# Mutating a helical minibinder against glutathione S-transferase theta-2B

The target is the C-terminal domain of human glutathione S-transferase theta-2B: DLQARARVHEYLGWHADCIRGTFGIPLWVQVLGPLIGVQVPEEKVERNRTAMDQALQWLEDKFLGDRPFLAGQQVTLADLMALEELMQPVALGYELFEGRPRLAAWRGRVEAFLGAELCQEAHSIILSILEQAAKKT

The starting design is an 85-residue minibinder: MKKKRKSRKKLKLSKNKQALFDVLVEQKKIVFDMKKNPDASEKEKILAEILLPILQQNLITSSSILFEDEEEAEMFIEQVEEEVQ

Backbone model:
Amino acid sequence: DLQARARVHEYLGWHADCIRGTFGIPLWVQVLGPLIGVQVPEEKVERNRTAMDQALQWLEDKFLGDRPFLAGQQVTLADLMALEELMQPVALGYELFEGRPRLAAWRGRVEAFLGAELCQEAHSIILSILEQAAKKT
Amino acid sequence: MKKKRKSRKKLKLSKNKQALFDVLVEQKKIVFDMKKNPDASEKEKILAEILLPILQQNLITSSSILFEDEEEAEMFIEQVEEEVQ
Repeated sequence: DLQARARVHEYLGWHADCIRGTFGIPLWVQVLGPLIGVQVPEEKVERNRTAMDQALQWLEDKFLGDRPFLAGQQVTLADLMALEELMQPVALGYELFEGRPRLAAWRGRVEAFLGAELCQEAHSIILSILEQAAKKT
Repeated sequence: MKKKRKSRKKLKLSKNKQALFDVLVEQKKIVFDMKKNPDASEKEKILAEILLPILQQNLITSSSILFEDEEEAEMFIEQVEEEVQ
């Protein structure tokens, strides 16, 4: 489907600008203080929260809309990439989906496609640094 | 056996920075091995393709926070990538 492929290509460009590097920051905020003694400045934390909020709203309104998946009627690479990035702050207790019911439903559909076991595997790989930070000596 | 390498400066890492280095290496090795595994399911191979850029961005982000000197940040990234090979 040429239209779906074009939508995935559009998403990938936007993902690189607005998602990649944005949704991983909360993990580093949690890790760097305890592990290294480095404090992320509050100004950077607030800018990151604003960037995440803006990206989530754009994702829900412009890419997802009324569709079941980001590029249309079928799961694509776009959905999987988005899910894995978003699960970083979710694992830390961030509420990304409050007030975004279409995106919340989308999350469930993508997780069902991957299955719980693969979702957990990807999640644990990305978050393994939290285990290292917890192992203070 | 590895090729002979030219002599280069290497970062000396504190205990805690070394622990971070080791995790970043391990994460990438696990995902790289998933990607190469001929017995991996299609979903596992796709997941590996998705995770590698995330792990790379985490490496870039951590190096930029850990080191004010851009050259040291680049050396950290390079050393992780060498260890992953």

The site is mostly helical. Binder helix 1 runs from target L35 and W28 along target Q132, I129, S128 and I125. Binder helix 2 starts near target F113 and L118, crosses the target's nonpolar L77, L80 and M81 and acidic E84 and E85, then passes target R20 to reach W28.

All structures and outcomes here are computed, not measured: effects on binding are read from modelled complexes and how their interfaces score. Each variant is built on and compared with the template, the best design so far. Target residues are labelled as such; all others belong to the binder.

## K15T/A19L/L47P/Q57R

K15T/A19L/L47P/Q57R scores far below the starting design and cannot be placed reliably on the target. L47 originally rests against target E84, L118 and A122. Proline lacks a backbone amide hydrogen and may disrupt helix 2, though its effect is not isolated.

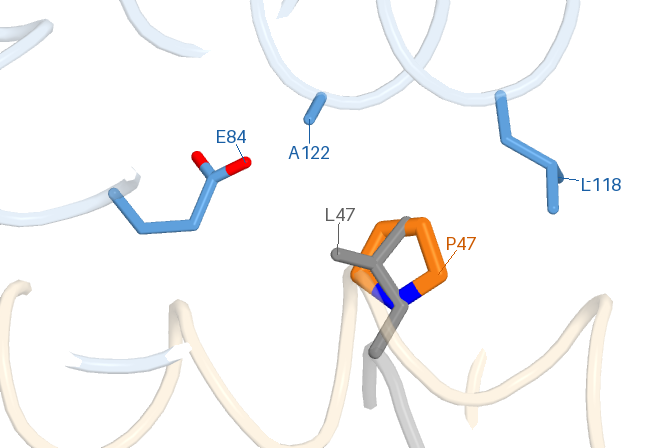
L47P with target E84, L118 and A122; the old side chain is gray, the new one orange and target residues blue. These views use one predicted model apiece and draw its polar contacts as dashes; a bond that most other predictions lack is treated as absent in the text.

## K15Q/N16V/I46F/P53Y

Predicted affinity falls sharply with K15Q/N16V/I46F/P53Y. V16 loses the hydrogen bond to the target's L35 backbone, and position 15 stays unengaged. F46 meets target T76, L77 and L80, and Y53 hydrogen-bonds to target H15, so the contacts do not readily explain the drop.

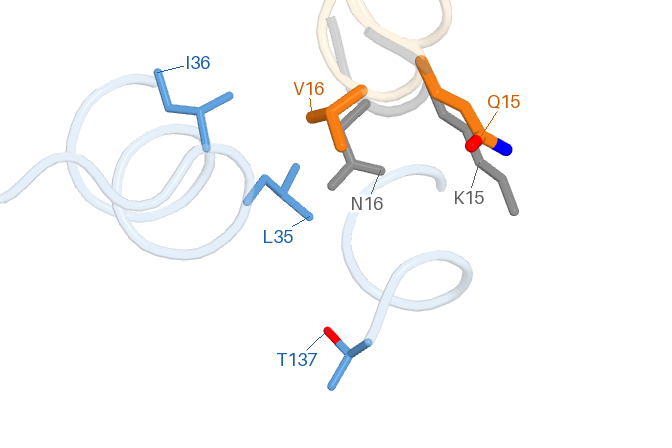
N16V and K15Q with target L35, I36 and T137.

## M34A/L51V/I54V

M34A/L51V/I54V heavily underperforms in silico. V51 no longer reaches target I126, V54 trades target E85 for M81, and A34 makes no lasting contact. The binder shifts, suggesting that the three shorter side chains together cannot support the original fit.

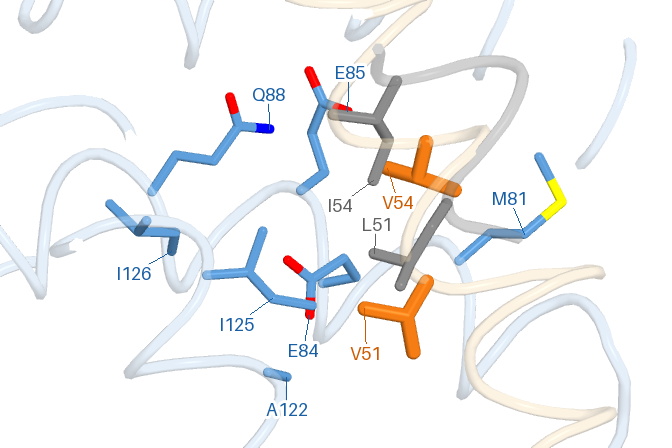
I54V and L51V with target M81, E84, E85, A122 and I126.

## N16H/E44A/P53D/S62A

Predicted affinity rises with N16H/E44A/P53D/S62A, which becomes the template. H16 gives up a hydrogen bond but lies against both target L35 and I36. A44 keeps target L118 while removing a negative charge near target E121, A62 stays on target W28, and D53 has no stable partner. Less repulsion and a nonpolar neighbor for the tryptophan are plausible contributors.

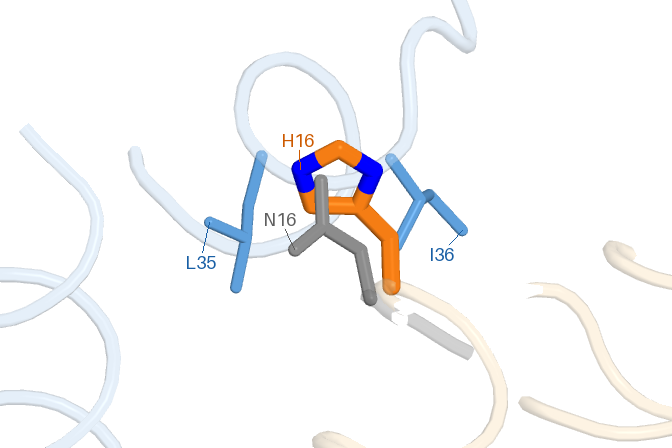
N16H with target L35 and I36.

## K43I/L47V/A62N/I65W

K43I/L47V/A62N/I65W is expected to be a much weaker binder than the new template. I43 loses the hydrogen bond to the target's F113 backbone, and V47 drops target L118 and A122. These losses may outweigh W65's added reach to target V40 and K44. N62 remains on target W28.

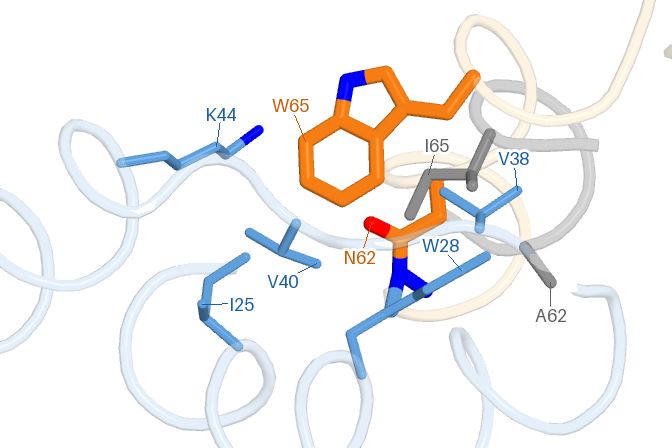
I65W and A62N with target W28, V38, V40 and K44.

## L20E/Q27L/I30L/L51E

With L20E/Q27L/I30L/L51E, predicted affinity decreases steeply. E20 puts a charge against nonpolar target W28 and L32, and E51 approaches the like-charged target E84, both probably costly. L27 forfeits hydrogen bonds to target S128 and the I125 backbone, while L30 leaves target I125.

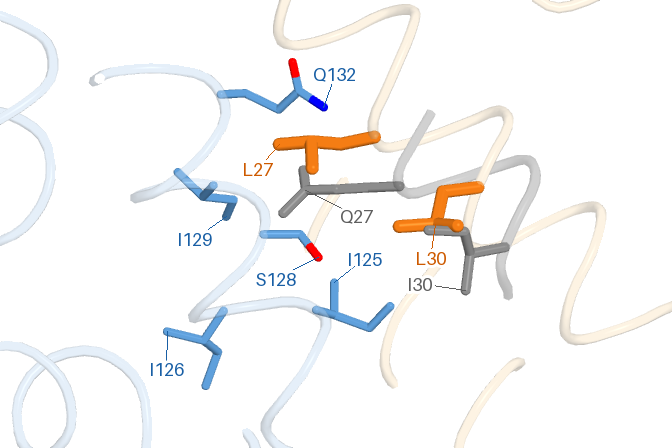
Q27L and I30L with target I125, S128 and I129.

## K43H/I50M/L51M/L66Q

K43H/I50M/L51M/L66Q scores far below the template. All four replaced residues touch the target, with I50 nestled among target L77, L80, M81 and E84. The modelled placement is too uncertain to show which change matters.

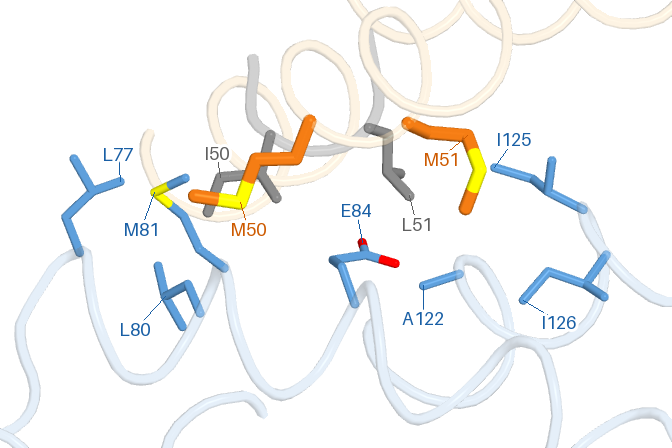
I50M and L51M with target L77, L80, M81, E84 and A122.

## H16K/Q57S/I65T/E72D

Predicted affinity is essentially unchanged by H16K/Q57S/I65T/E72D, and the template stays. K16 keeps target I36 but not L35, S57 only grazes target R20 and G21, and T65 adds target V38 to W28. Position 72, in helix 3, remains out of contact. These positions may be tolerant, or gains and losses may cancel.

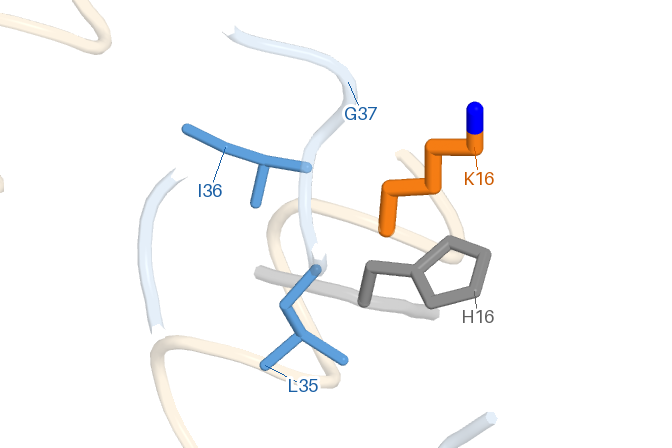
H16K with target L35, I36 and G37.

## V23A/L51G/A62G/L66R

In silico, V23A/L51G/A62G/L66R underperforms by a wide margin. Packing fades at every mutated position: 23 on target I129 and Q132, 51 on target A122, 62 on target W28, and 66 on target I36. Two glycines may also destabilize helix 2.

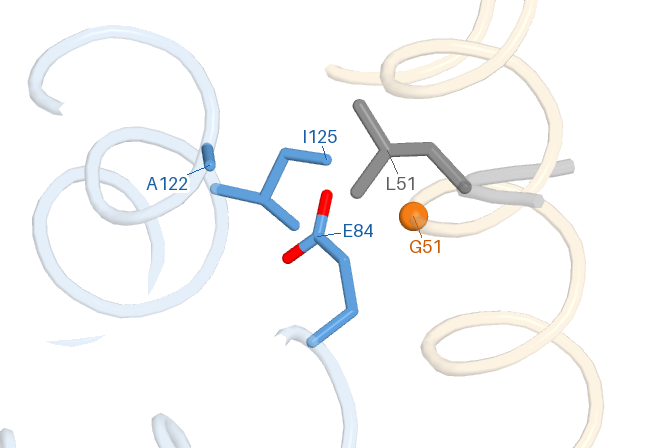
L51G with target E84, A122 and I125.

## L47I/N58Q/I65H

L47I/N58Q/I65H outperforms the template in silico and replaces it. I47 exchanges target A122 for L114, and H65 touches target V38 as well as W28. Q58, one methylene longer than asparagine, keeps the hydrogen bond to target Q88, adds one to the target's G24 backbone and meets target L32. That reach may help, although the three mutations are not tested separately. Elsewhere, D22 gains a salt bridge with target K136.

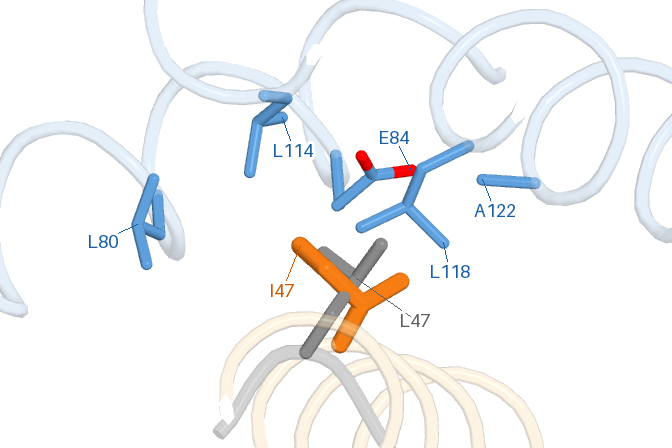
L47I with target E84, L114, L118 and A122.

## L20V/D22N/A62E

Predicted affinity falls far below the updated template's with L20V/D22N/A62E. V20 keeps target I36 but loses W28 and L32, and neutral N22 gives up the salt bridge to target K136. E62 pairs with target K44, but its charge beside target W28 may be a liability.

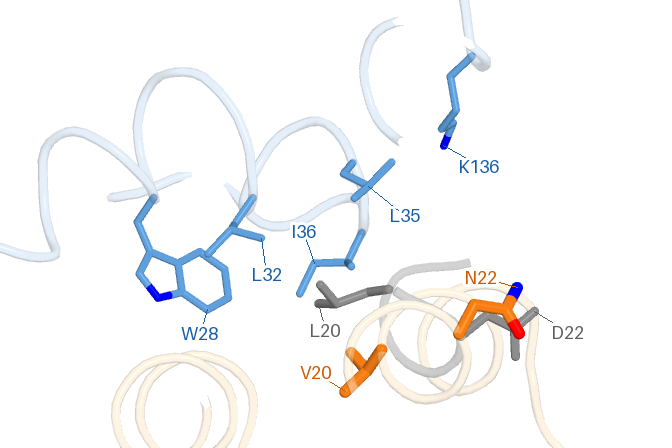
L20V and D22N with target W28, L32, I36 and K136.

## H16W/D22Y/T61M

H16W/D22Y/T61M is expected to be a weaker binder. The larger W16 and M61 merely keep their predecessors' partners, target I36 and W28. Y22 cannot form the salt bridge to target K136, and L20 slips off target W28; either loss could contribute.

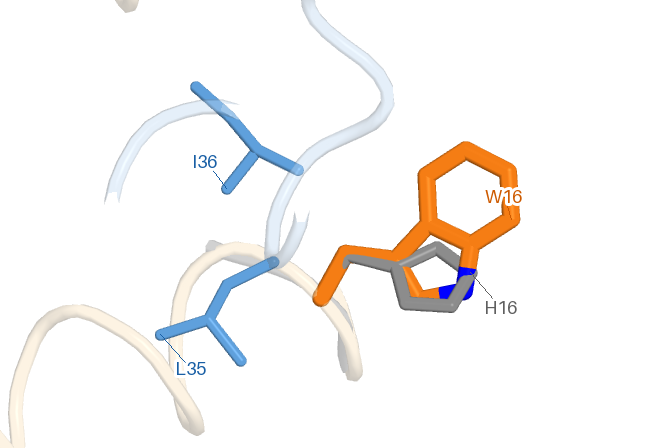
H16W with target L35 and I36.

## A19G/L24M/E26L/I46V

A19G/L24M/E26L/I46V scores far below the template and yields no dependable binding arrangement. In the template, A19 touches target K136 and E26 touches target Q132, while L24 and I46 make little or no contact. Glycine may loosen helix 1, but the cause is unresolved.

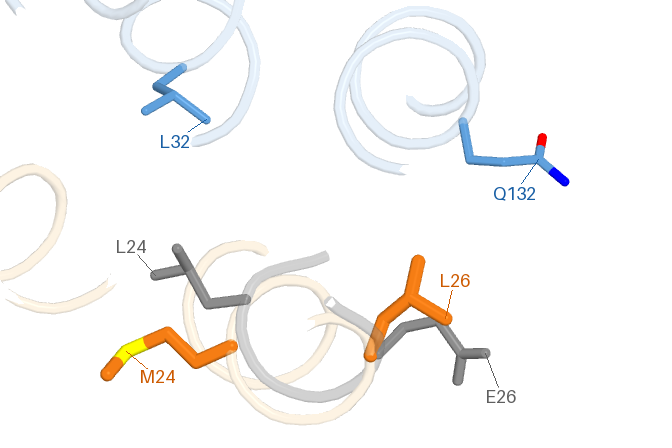
E26L and L24M with target L32 and Q132.

## D22L/L24I/L55A/Q57K

A large decrease in predicted affinity follows D22L/L24I/L55A/Q57K. The binder moves, L22 loses the salt bridge to target K136, and K57 leaves target R20 and G21, possibly repelled by the arginine. L24 and L55 scarcely engage the target beforehand, so any effect there may act through the binder's fold.

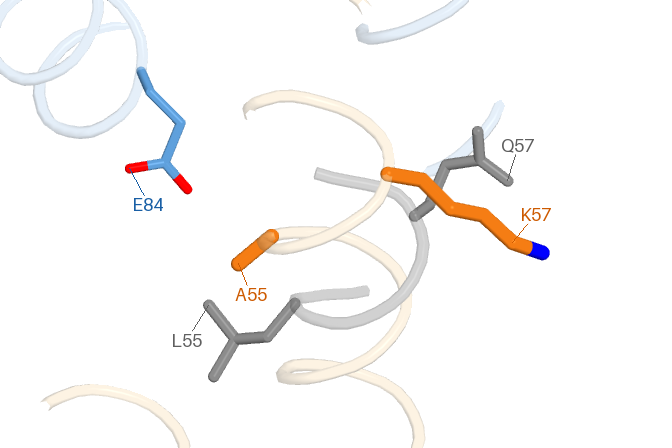
Q57K and L55A with target E84, the old binder superimposed on the new pose.

## E26D/I50R/L55V/A62I

E26D/I50R/L55V/A62I greatly underperforms in silico, with no trustworthy model of its contacts. One suspect is arginine at position 50, a long, charged residue where isoleucine fits against target L77, L80 and M81.

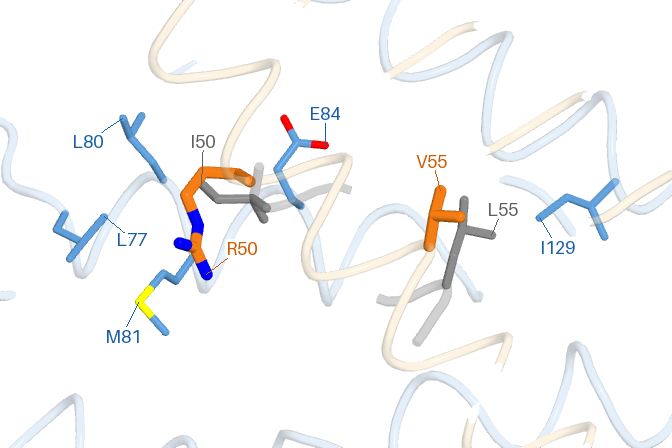
I50R and L55V with target L77, L80, M81, E84 and I129.

## I54M/Q57D/L59F

For I54M/Q57D/L59F, predicted affinity falls sharply. The mutated positions hardly explain it: M54 retains target E84, E85 and Q88, D57 gains a salt bridge with target R20, and F59 stays out of contact. The cost may be indirect, as L20 loses target W28 and Q58 loses its hydrogen bond to target Q88.

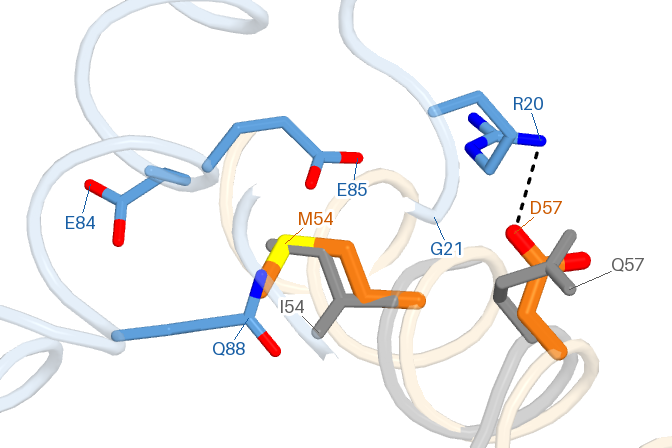
I54M and Q57D with target R20, G21, E84, E85 and Q88.

## A19K/I30F/Q58T/H65V

A19K/I30F/Q58T/H65V scores below the template. The shorter T58 loses the hydrogen bonds to target G24 and Q88, and V65 leaves target W28, while F30 stays on target I125. K19 hydrogen-bonds to the backbone of target K136, but D22's salt bridge disappears. The losses appear to dominate.

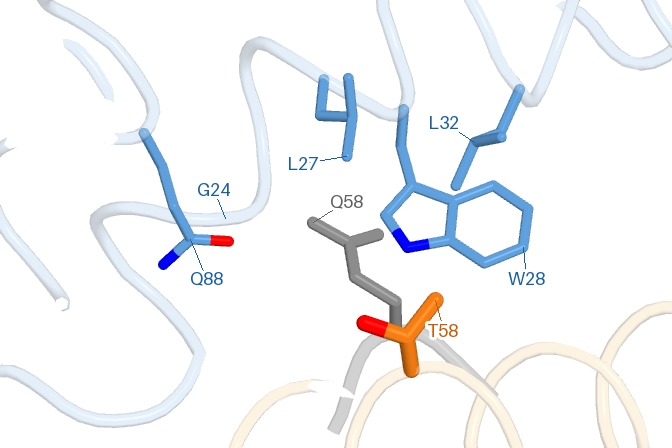
Q58T with target G24, W28, L32 and Q88.

## H16I/E26R/I50N/A62V

A much weaker binder is expected from H16I/E26R/I50N/A62V. Polar N50 keeps target M81 and E84 but loses L77 and L80, probably leaving that patch poorly covered. I16 and R26 only brush the target, and although V62 stays on target W28, L20 loses target W28 and L32.

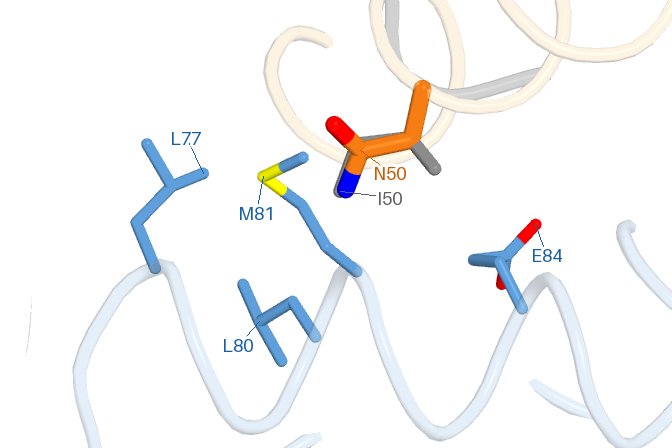
I50N with target L77, L80, M81 and E84.

## Q27V/M34S/I54N/H65F

Predicted affinity decreases greatly with Q27V/M34S/I54N/H65F. V27 loses the hydrogen bond to target S128, S34 leaves target E121, and F65 swaps target V38 for I36. N54 hydrogen-bonds to target E84 and E85, apparently too little compensation when L20 also loses its packing.

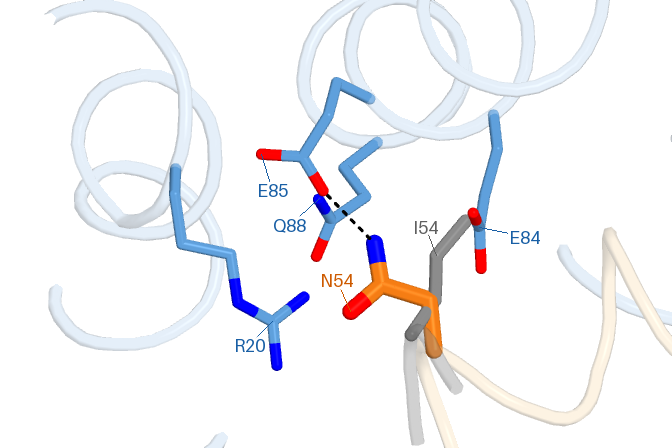
I54N with target R20, E84, E85 and Q88.

## N16H/E44A/L47I/P53D/N58Q/S62A/I65H

The best design combines N16H/E44A/P53D/S62A with L47I/N58Q/I65H. It scores far above the start, and its interface is predicted with confidence.

Final sequence: MKKKRKSRKKLKLSKHKQALFDVLVEQKKIVFDMKKNPDASEKAKIIAEILLDILQQQLITASSHLFEDEEEAEMFIEQVEEEVQ

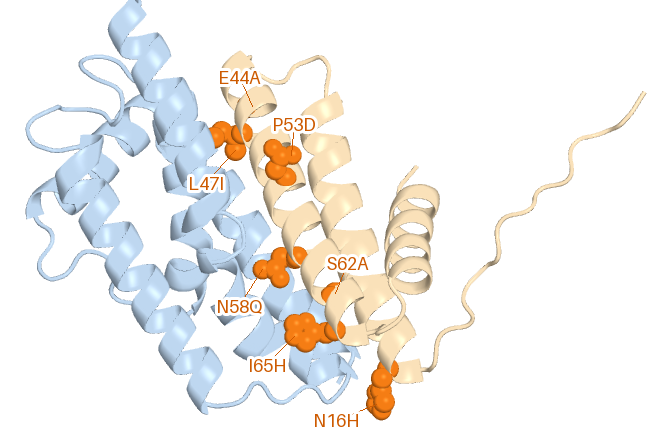
The final complex, with the target pale blue, the binder pale orange and side chains that differ from the start as orange spheres.

Because every variant changes several residues, preferences at single positions are inferences. On helix 2, the predictions favor a run of sizeable aliphatic side chains: I47 against target L114 and L118, I50 against target L77, L80 and M81, L51 against target A122, I125 and I126, and I54 alongside target E84, E85 and Q88. Hydrogen bonds flank this run, from K43 to target F113 and from Q58 to target G24 and Q88. A small alanine at 62 suits target W28, and a neutral residue at 44 avoids repelling target E121.

On helix 1, they favor leucine at 20 against target W28, L32 and I36, an acid at 22 for target K136, and glutamine at 27 for target S128. Positions 16 and 65 appear more accommodating.

The predictions disfavor variants that put proline or glycine into these helices, shorten the aliphatic side chains, or place polar or charged residues at 20, 50, 51 or 54. An added salt bridge or hydrogen bond repeatedly fails to raise predicted affinity when that nonpolar packing is lost.